# Fitting a minibinder to an ANTAR domain

How does a small helical protein hold a surface that is part oil and part salt? At this site, hydrophobic side chains lie among acidic and basic groups, next to a polar loop. Covering the former releases water, but burying a charge without a partner carries a cost.

Our target is an ANTAR domain-containing protein from Actinomycetes, possibly just one domain of it: MDRNEELERQVAQLKSGLEARGRVGIAIGLMMERYHLADEQAFELLVRISQAENRKLKIIAEEIIGGRDVSAGSEGPEA

We start from this 94-residue minibinder: SSSEDDDDIINQLEILIEALEILVDKLKRDPRHSKNPDSFIKAAKSIIEMQQDIIKKHKDEKDKSKDLKKKLKKIMKELKKLIAKIKKLLKKLS

This is the structural model for those sequences.
Amino acid sequence: MDRNEELERQVAQLKSGLEARGRVGIAIGLMMERYHLADEQAFELLVRISQAENRKLKIIAEEIIGGRDVSAGSEGPEA
Amino acid sequence: SSSEDDDDIINQLEILIEALEILVDKLKRDPRHSKNPDSFIKAAKSIIEMQQDIIKKHKDEKDKSKDLKKKLKKIMKELKKLIAKIKKLLKKLS
């Protein structure tokens, strides 16, 4: 792999990382509002779901933004 | 072991690297966390422990491929860099 291809690969990785972090932040904000969670609690829940499903944080974040309900994994049933 | 199992291990570790990078970014960008770092520290420790446990479990397994062991060593180096970065950031907050 030549040096130019390596640089292009590195740039693509950085762009993807910045984009994914933005969407994860949006999902965390939605989780905080929907489930009355602190910032760190919402983040920990997102990581836990991602690990349990072995799927990237970005993918789970997009599902949450799209309306996925993850409350069953964070709290017991409502009274 | 199969290459599919190896890919799952690496994917789990890459998710946790991504999580730590997000925590680093949040610590750098959000001044509200500087007022109450304890929850942030707890979250970072939990993620670091999960990564270390996965790496330790698979690093010395005799039946794991040479390619997986190479990737685990690379990820361990990335983890050490992130831990050092988190420590440096937390020192600035104190």

Every structure and binding outcome here comes from computation, not measurement. Each trial makes replacements in the parent, meaning the best design so far. Replacements always belong to the binder, and target residues are identified as such.

## Along the binder's first helix

Trial 1 is I15T/L23V. The binder's I15 rests against the target's N54, R55, K56 and L57, while its L23 lies on target F43. Predicted binding is sharply reduced, and the variant cannot be placed reliably. Both replacements remove hydrophobic surface, a plausible cause, though we cannot separate their effects.

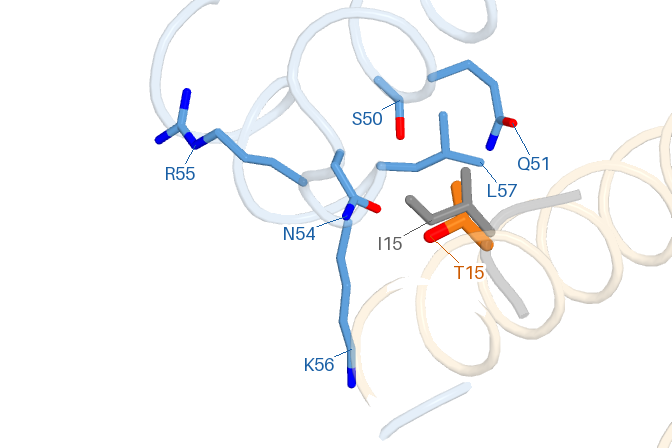
I15T near target N54 to L57, with the old side chain gray, the new one orange and target residues blue. Throughout, dashed lines are the polar contacts of just the one model drawn; the discussion ignores those that don't recur across predictions.

Trial 2, E21D/D38K, shortens an acid paired with target R21 and reverses a charge that has no steady target partner. The pair is predicted to be tolerated, and the parent stays. The aspartate keeps the salt bridge and the lysine remains unengaged, so the shorter acid apparently reaches far enough.

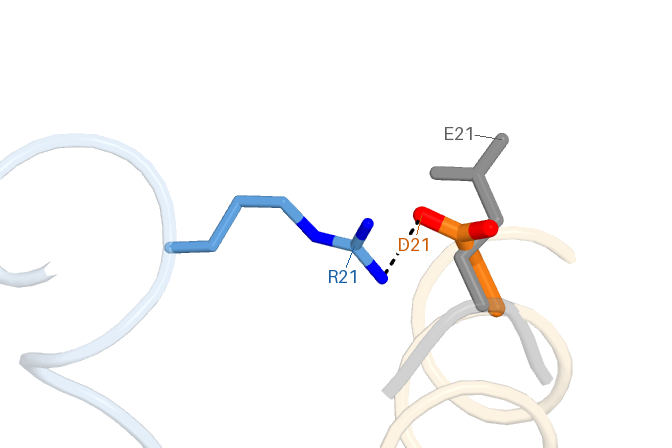
E21D beside target R21.

In trial 3 we have E18F/A19V, where the binder's E18 touches target L57 and its A19 touches target F43. Predicted binding is essentially unchanged, so we keep the parent. The binder shifts: its new phenylalanine meets target R21, and the valine stays on target F43. Hydrogen bonds to target N54 and Q51 give way to contacts with target K56, perhaps an even trade.

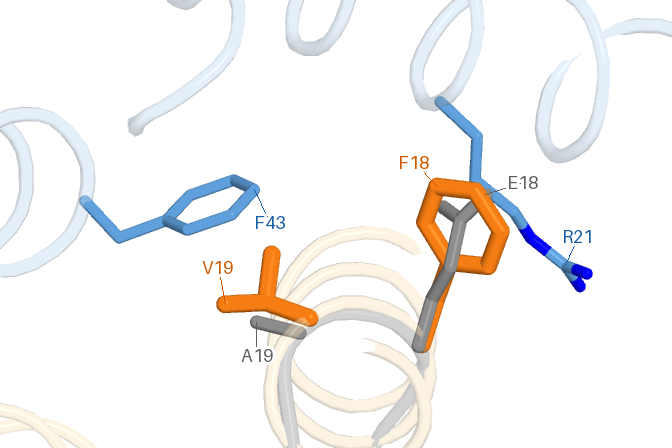
E18F/A19V with target R21 and F43, the old binder overlaid on the new pose.

## The second helix and the target's loop

Trial 4 brings F40W/L89A. The binder's F40 only grazes target E40, and its L89, in the third helix, has no steady target contact. This variant is expected to be a stronger binder and becomes the parent. The tryptophan spreads across target D39, E40 and F43, while the alanine stays out of contact. A broad ring with a polar NH plausibly suits this boundary between acidic and aromatic surface, although neither replacement is tested alone.

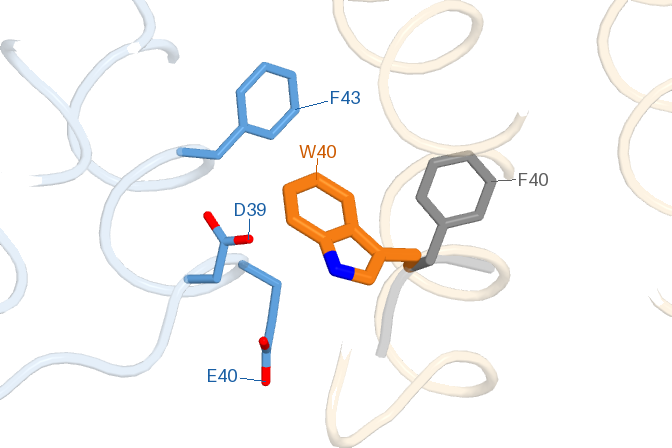
F40W with target D39, E40 and F43.

Next, trial 5 makes I15M/I47L. The binder's I15 nestles among target S50 and N54 to L57, and its I47 touches target F43. The pair is predicted to be severely damaging, with no dependable bound arrangement. Since both replacements stay hydrophobic, shape may matter at one or both positions.

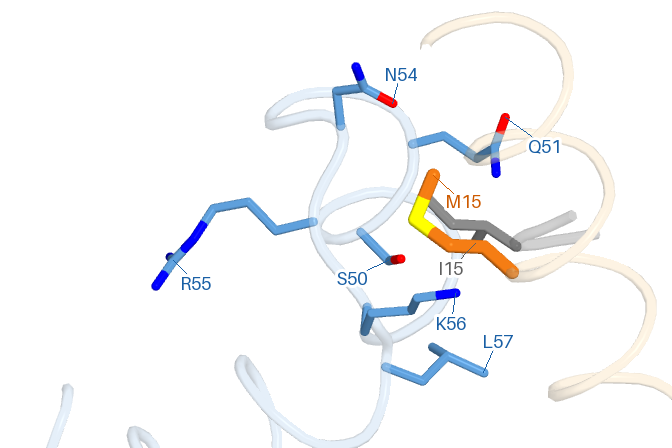
I15M beside target S50, Q51 and N54 to L57.

Trial 6 is D8P/N36Q. The binder's D8 hydrogen-bonds to target N54 through its side chain and backbone, and its loop residue N36 brushes target E40. Predicted binding is reduced. The proline hardly reaches target N54, and the glutamine only skims target D39. Proline lacks a backbone NH and may disturb the early part of the first helix.

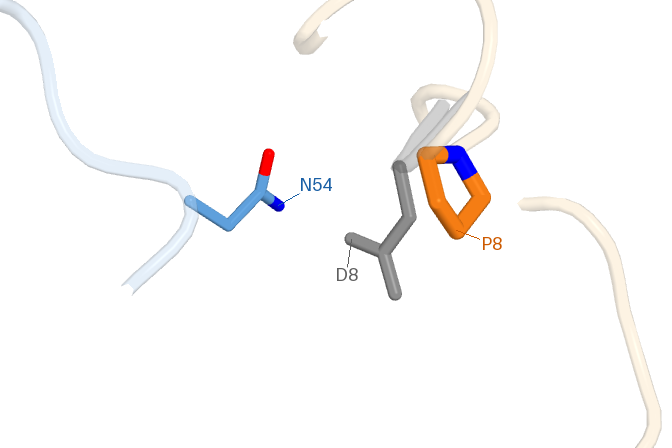
D8P next to target N54.

## Around the target's F43 and N54

For trial 7, consider N11Y/I22Y. The binder's N11 hydrogen-bonds to target N54 and K56, and its I22 sits against target V24 and F43. We now expect a much weaker binder. Tyrosine 11 touches the same residues without those hydrogen bonds. Tyrosine 22 extends to target G25 and I28, but the binder's L23, S39 and A43 lose interactions. The rings may be gaining contact at the expense of their neighbors' fit.

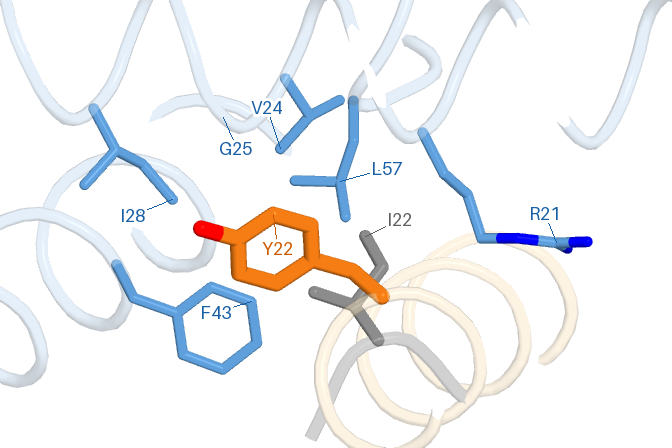
I22Y among target R21, V24, G25, I28, F43 and L57.

Trial 8 combines E14P, at a salt bridge with target K56, and A43Y, at a contact with target E44. Predicted binding falls steeply, and no trustworthy complex emerges. Proline could bend the first helix, tyrosine could crowd the second against the target, and either might be enough.

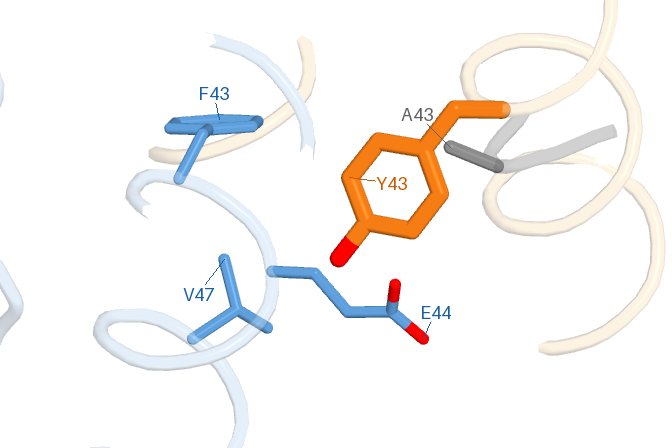
A43Y near target F43, E44 and V47.

Trial 9, D8R/A43L, returns to the binder's hydrogen bonds with target N54 and its small contact with target E44. The combination is predicted to be advantageous, and it becomes the parent. The arginine merely brushes target N54, whereas the leucine lies against target E40, F43 and E44. Leucine probably fills space that alanine leaves open, as even glutamate offers a nonpolar stem to lean on. A contribution from the changed charge remains possible.

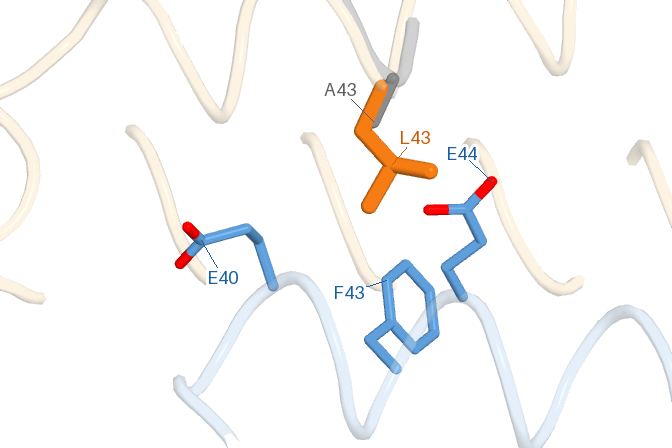
A43L with target E40, F43 and E44.

Trial 10 revisits those positions with R8N/L43W, replacing the light touch on target N54 and the leucine across target E40, F43 and E44. The result is expected to be a weaker binder. The asparagine forms a hydrogen bond to target N54, while the tryptophan leaves target E40 and reaches target V47. The large ring may seat the helix less well, outweighing the added bond.

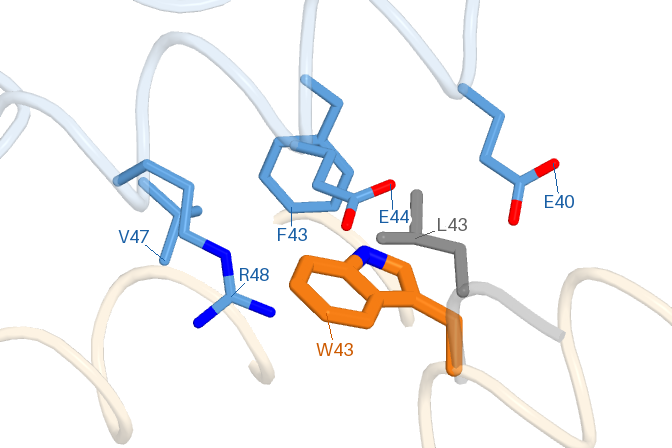
L43W with target E40, F43, E44, V47 and R48.

## Between the target's loop and its helical face

Trial 11 is N11F/A19W. The binder's N11 hydrogen-bonds to target N54, including its backbone, and its A19 sits lightly by target F43, V47 and L57. These replacements are predicted to be highly damaging, leaving the binding geometry uncertain. Like tyrosine, phenylalanine cannot reproduce the asparagine's amide bonding, and tryptophan may be too large for the space at position 19.

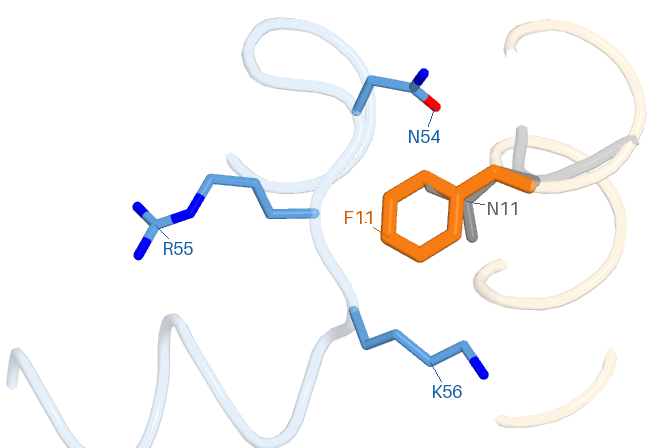
N11F near target N54, R55 and K56, the variant overlaid on the parent's pose.

In trial 12, E14S/I47Q changes binder residues that now only graze target K56 and F43, respectively. Predicted binding is reduced. The serine remains marginal at target K56, the glutamine brushes target V47, and the binder's S39 loses its hydrogen bond to target E40. These small changes explain little; lost charge attraction or poorer packing within the binder could contribute.

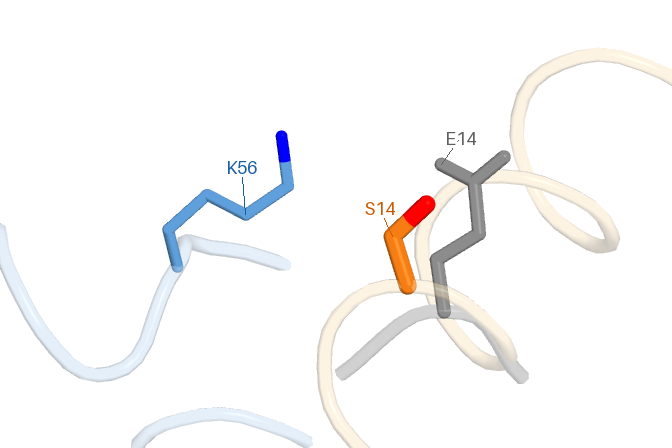
E14S beside target K56.

Trial 13 makes A19P/L43N, at the alanine near target F43, V47 and L57 and the leucine spanning target E40, F43 and E44. This is expected to be a far weaker binder. The proline presses against target V47 and L57. The asparagine still touches target F43 and hydrogen-bonds to the backbone of target E40. Those contacts probably cannot repay a proline in mid-helix and the loss of leucine's nonpolar surface.

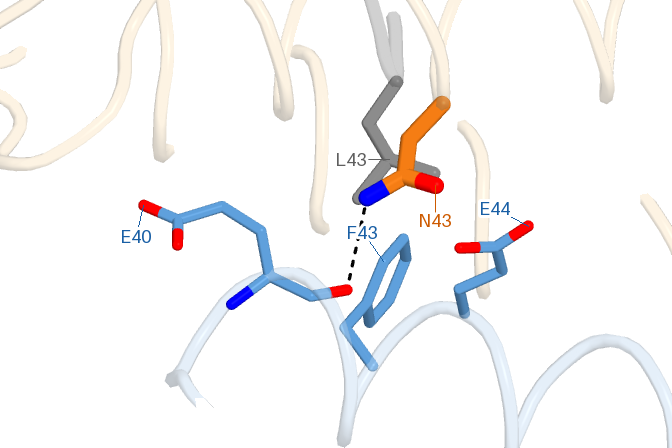
L43N with target E40, F43 and E44.

Then comes trial 14, Q12L/I15Y. The binder's Q12 backbone hydrogen-bonds to target Q51, and its I15 touches target S50 and N54 to L57. Predicted binding is greatly reduced. The leucine rests on target Q51, its backbone now bonding to target N54. The tyrosine loses target S50 and L57, and the binder's N11 lets go of target N54. Isoleucine's compact, branched shape may fit this loop especially well, though every alternative we have seen comes with another replacement.

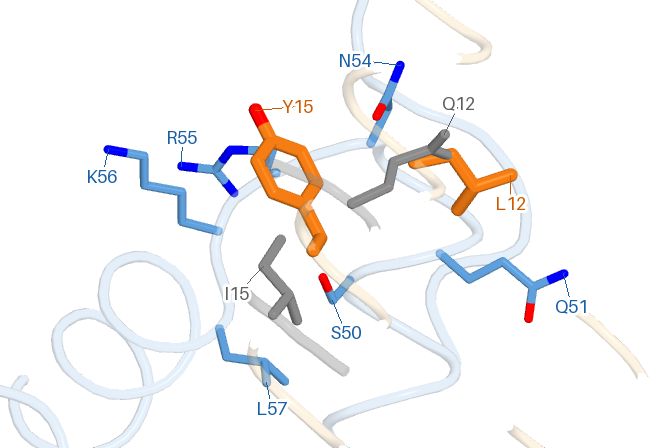
Q12L/I15Y beside target S50, Q51 and N54 to L57.

## The flanks of the hydrophobic patch

Trial 15, L16K/L43V, replaces the leucine lying on target Q51 and the one across target E40, F43 and E44. The pair is predicted to be very damaging. The lysine scarcely meets target Q51, the valine has no steady contact, and the binder's Q12 loses its backbone hydrogen bond. Valine seems too short here, and lysine may be a poor substitute for leucine's packing.

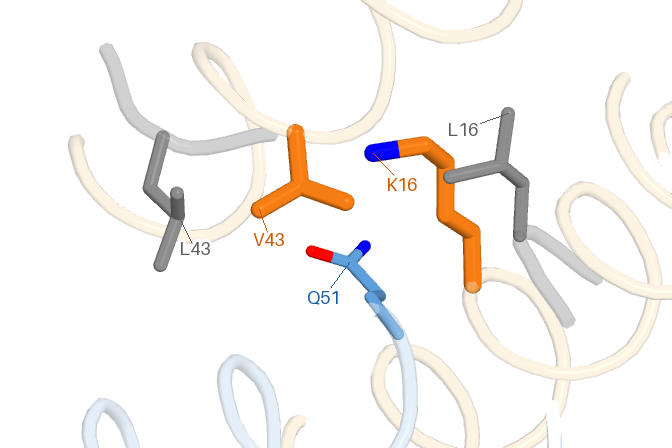
L16K/L43V with target Q51, the old binder overlaid on the new pose.

Trial 16 is Q12E/E18M. The binder's Q12 bonds through its backbone to target Q51, while its E18 touches target L57 and hydrogen-bonds to that residue's backbone. Predicted binding is about unchanged, and the parent stays. The new glutamate keeps the backbone bond, which needs no particular side chain. The methionine contacts target A20 and L57, perhaps making up for the hydrogen bond it cannot retain.

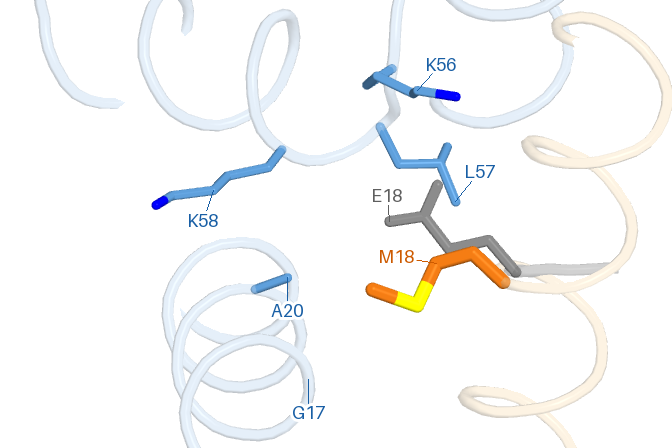
E18M among target G17, A20, K56, L57 and K58.

In trial 17, L23I/S39A changes a leucine on target F43 and a serine that touches and hydrogen-bonds to target E40. Predicted binding is improved, giving us a new parent. Both new residues keep their partners, although the hydrogen bond goes. The binder's A19 settles onto target F43 as its L43 eases off that ring. Subtle repacking or alanine's preference for helices could be responsible, but the contacts do not decide it.

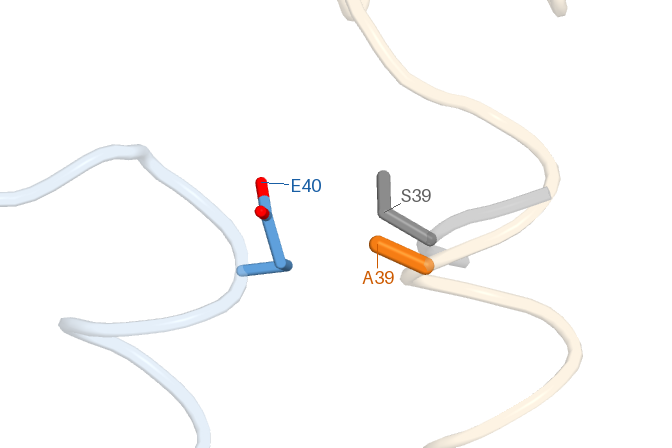
S39A beside target E40.

Trial 18, E21D/K26R, alters the binder's salt bridges with target R21 and D39, respectively. It is predicted to be tolerated, and we retain the parent. Both bridges persist, and the aspartate also lies against target R21. At these positions, the sign of the charge may matter more than the exact side chain.

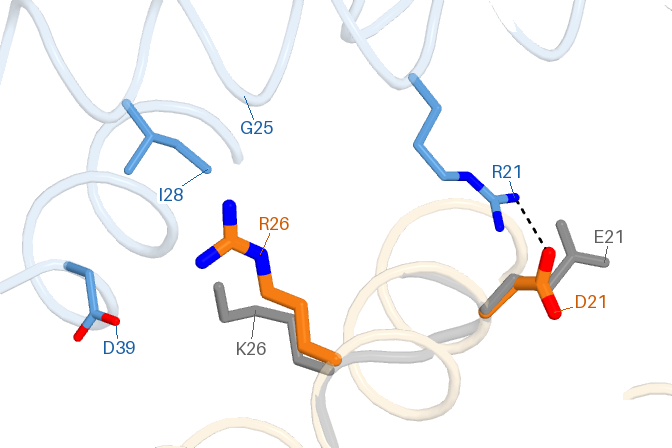
E21D/K26R with target R21, G25, I28 and D39.

## The whole interface

The best design comes from trial 17 and carries D8R/L23I/S39A/F40W/A43L/L89A. It has a confidently modelled interface and is expected to be a much stronger binder than the starting design.

Its sequence is: SSSEDDDRIINQLEILIEALEIIVDKLKRDPRHSKNPDAWIKLAKSIIEMQQDIIKKHKDEKDKSKDLKKKLKKIMKELKKLIAKIKKALKKLS

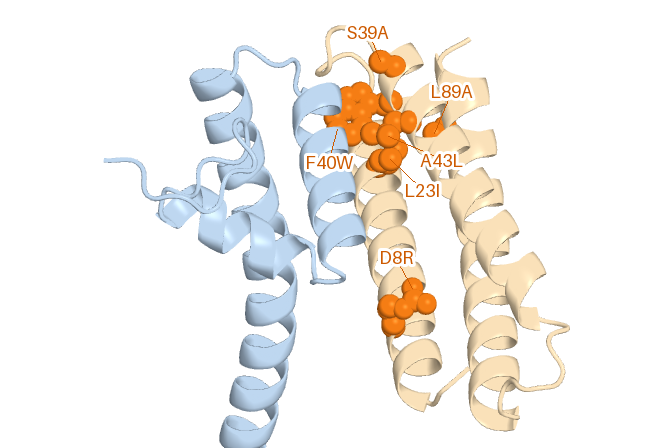
The final complex, with the target pale blue, the binder pale orange and side chains that differ from the start as orange spheres.

So what does this target want? Remembering that all our replacements come in pairs, the predictions favor an unbroken first helix, with the binder's I15 fitted against the target's loop and its N11 hydrogen-bonding to target N54 and K56. They favor leucine at binder position 16 against target Q51 and, around target F43, a small residue at 19 and isoleucines at 22 and 23.

On the binder's second helix, they favor alanine at 39, tryptophan at 40 across target D39, E40 and F43, and a medium-sized leucine at 43 against target E44. Around the edge, the favored design keeps complementary charges: acids at binder positions 21 and 25 for target R21, an acid at 14 for target K56, and a base at 26 for target D39. Binder position 18 appears more permissive.

The predictions disfavor designs with proline in the first helix, aromatic rings at binder positions 11, 15, 19 or 22, or a side chain at 43 that is aromatic, polar or cut back to valine.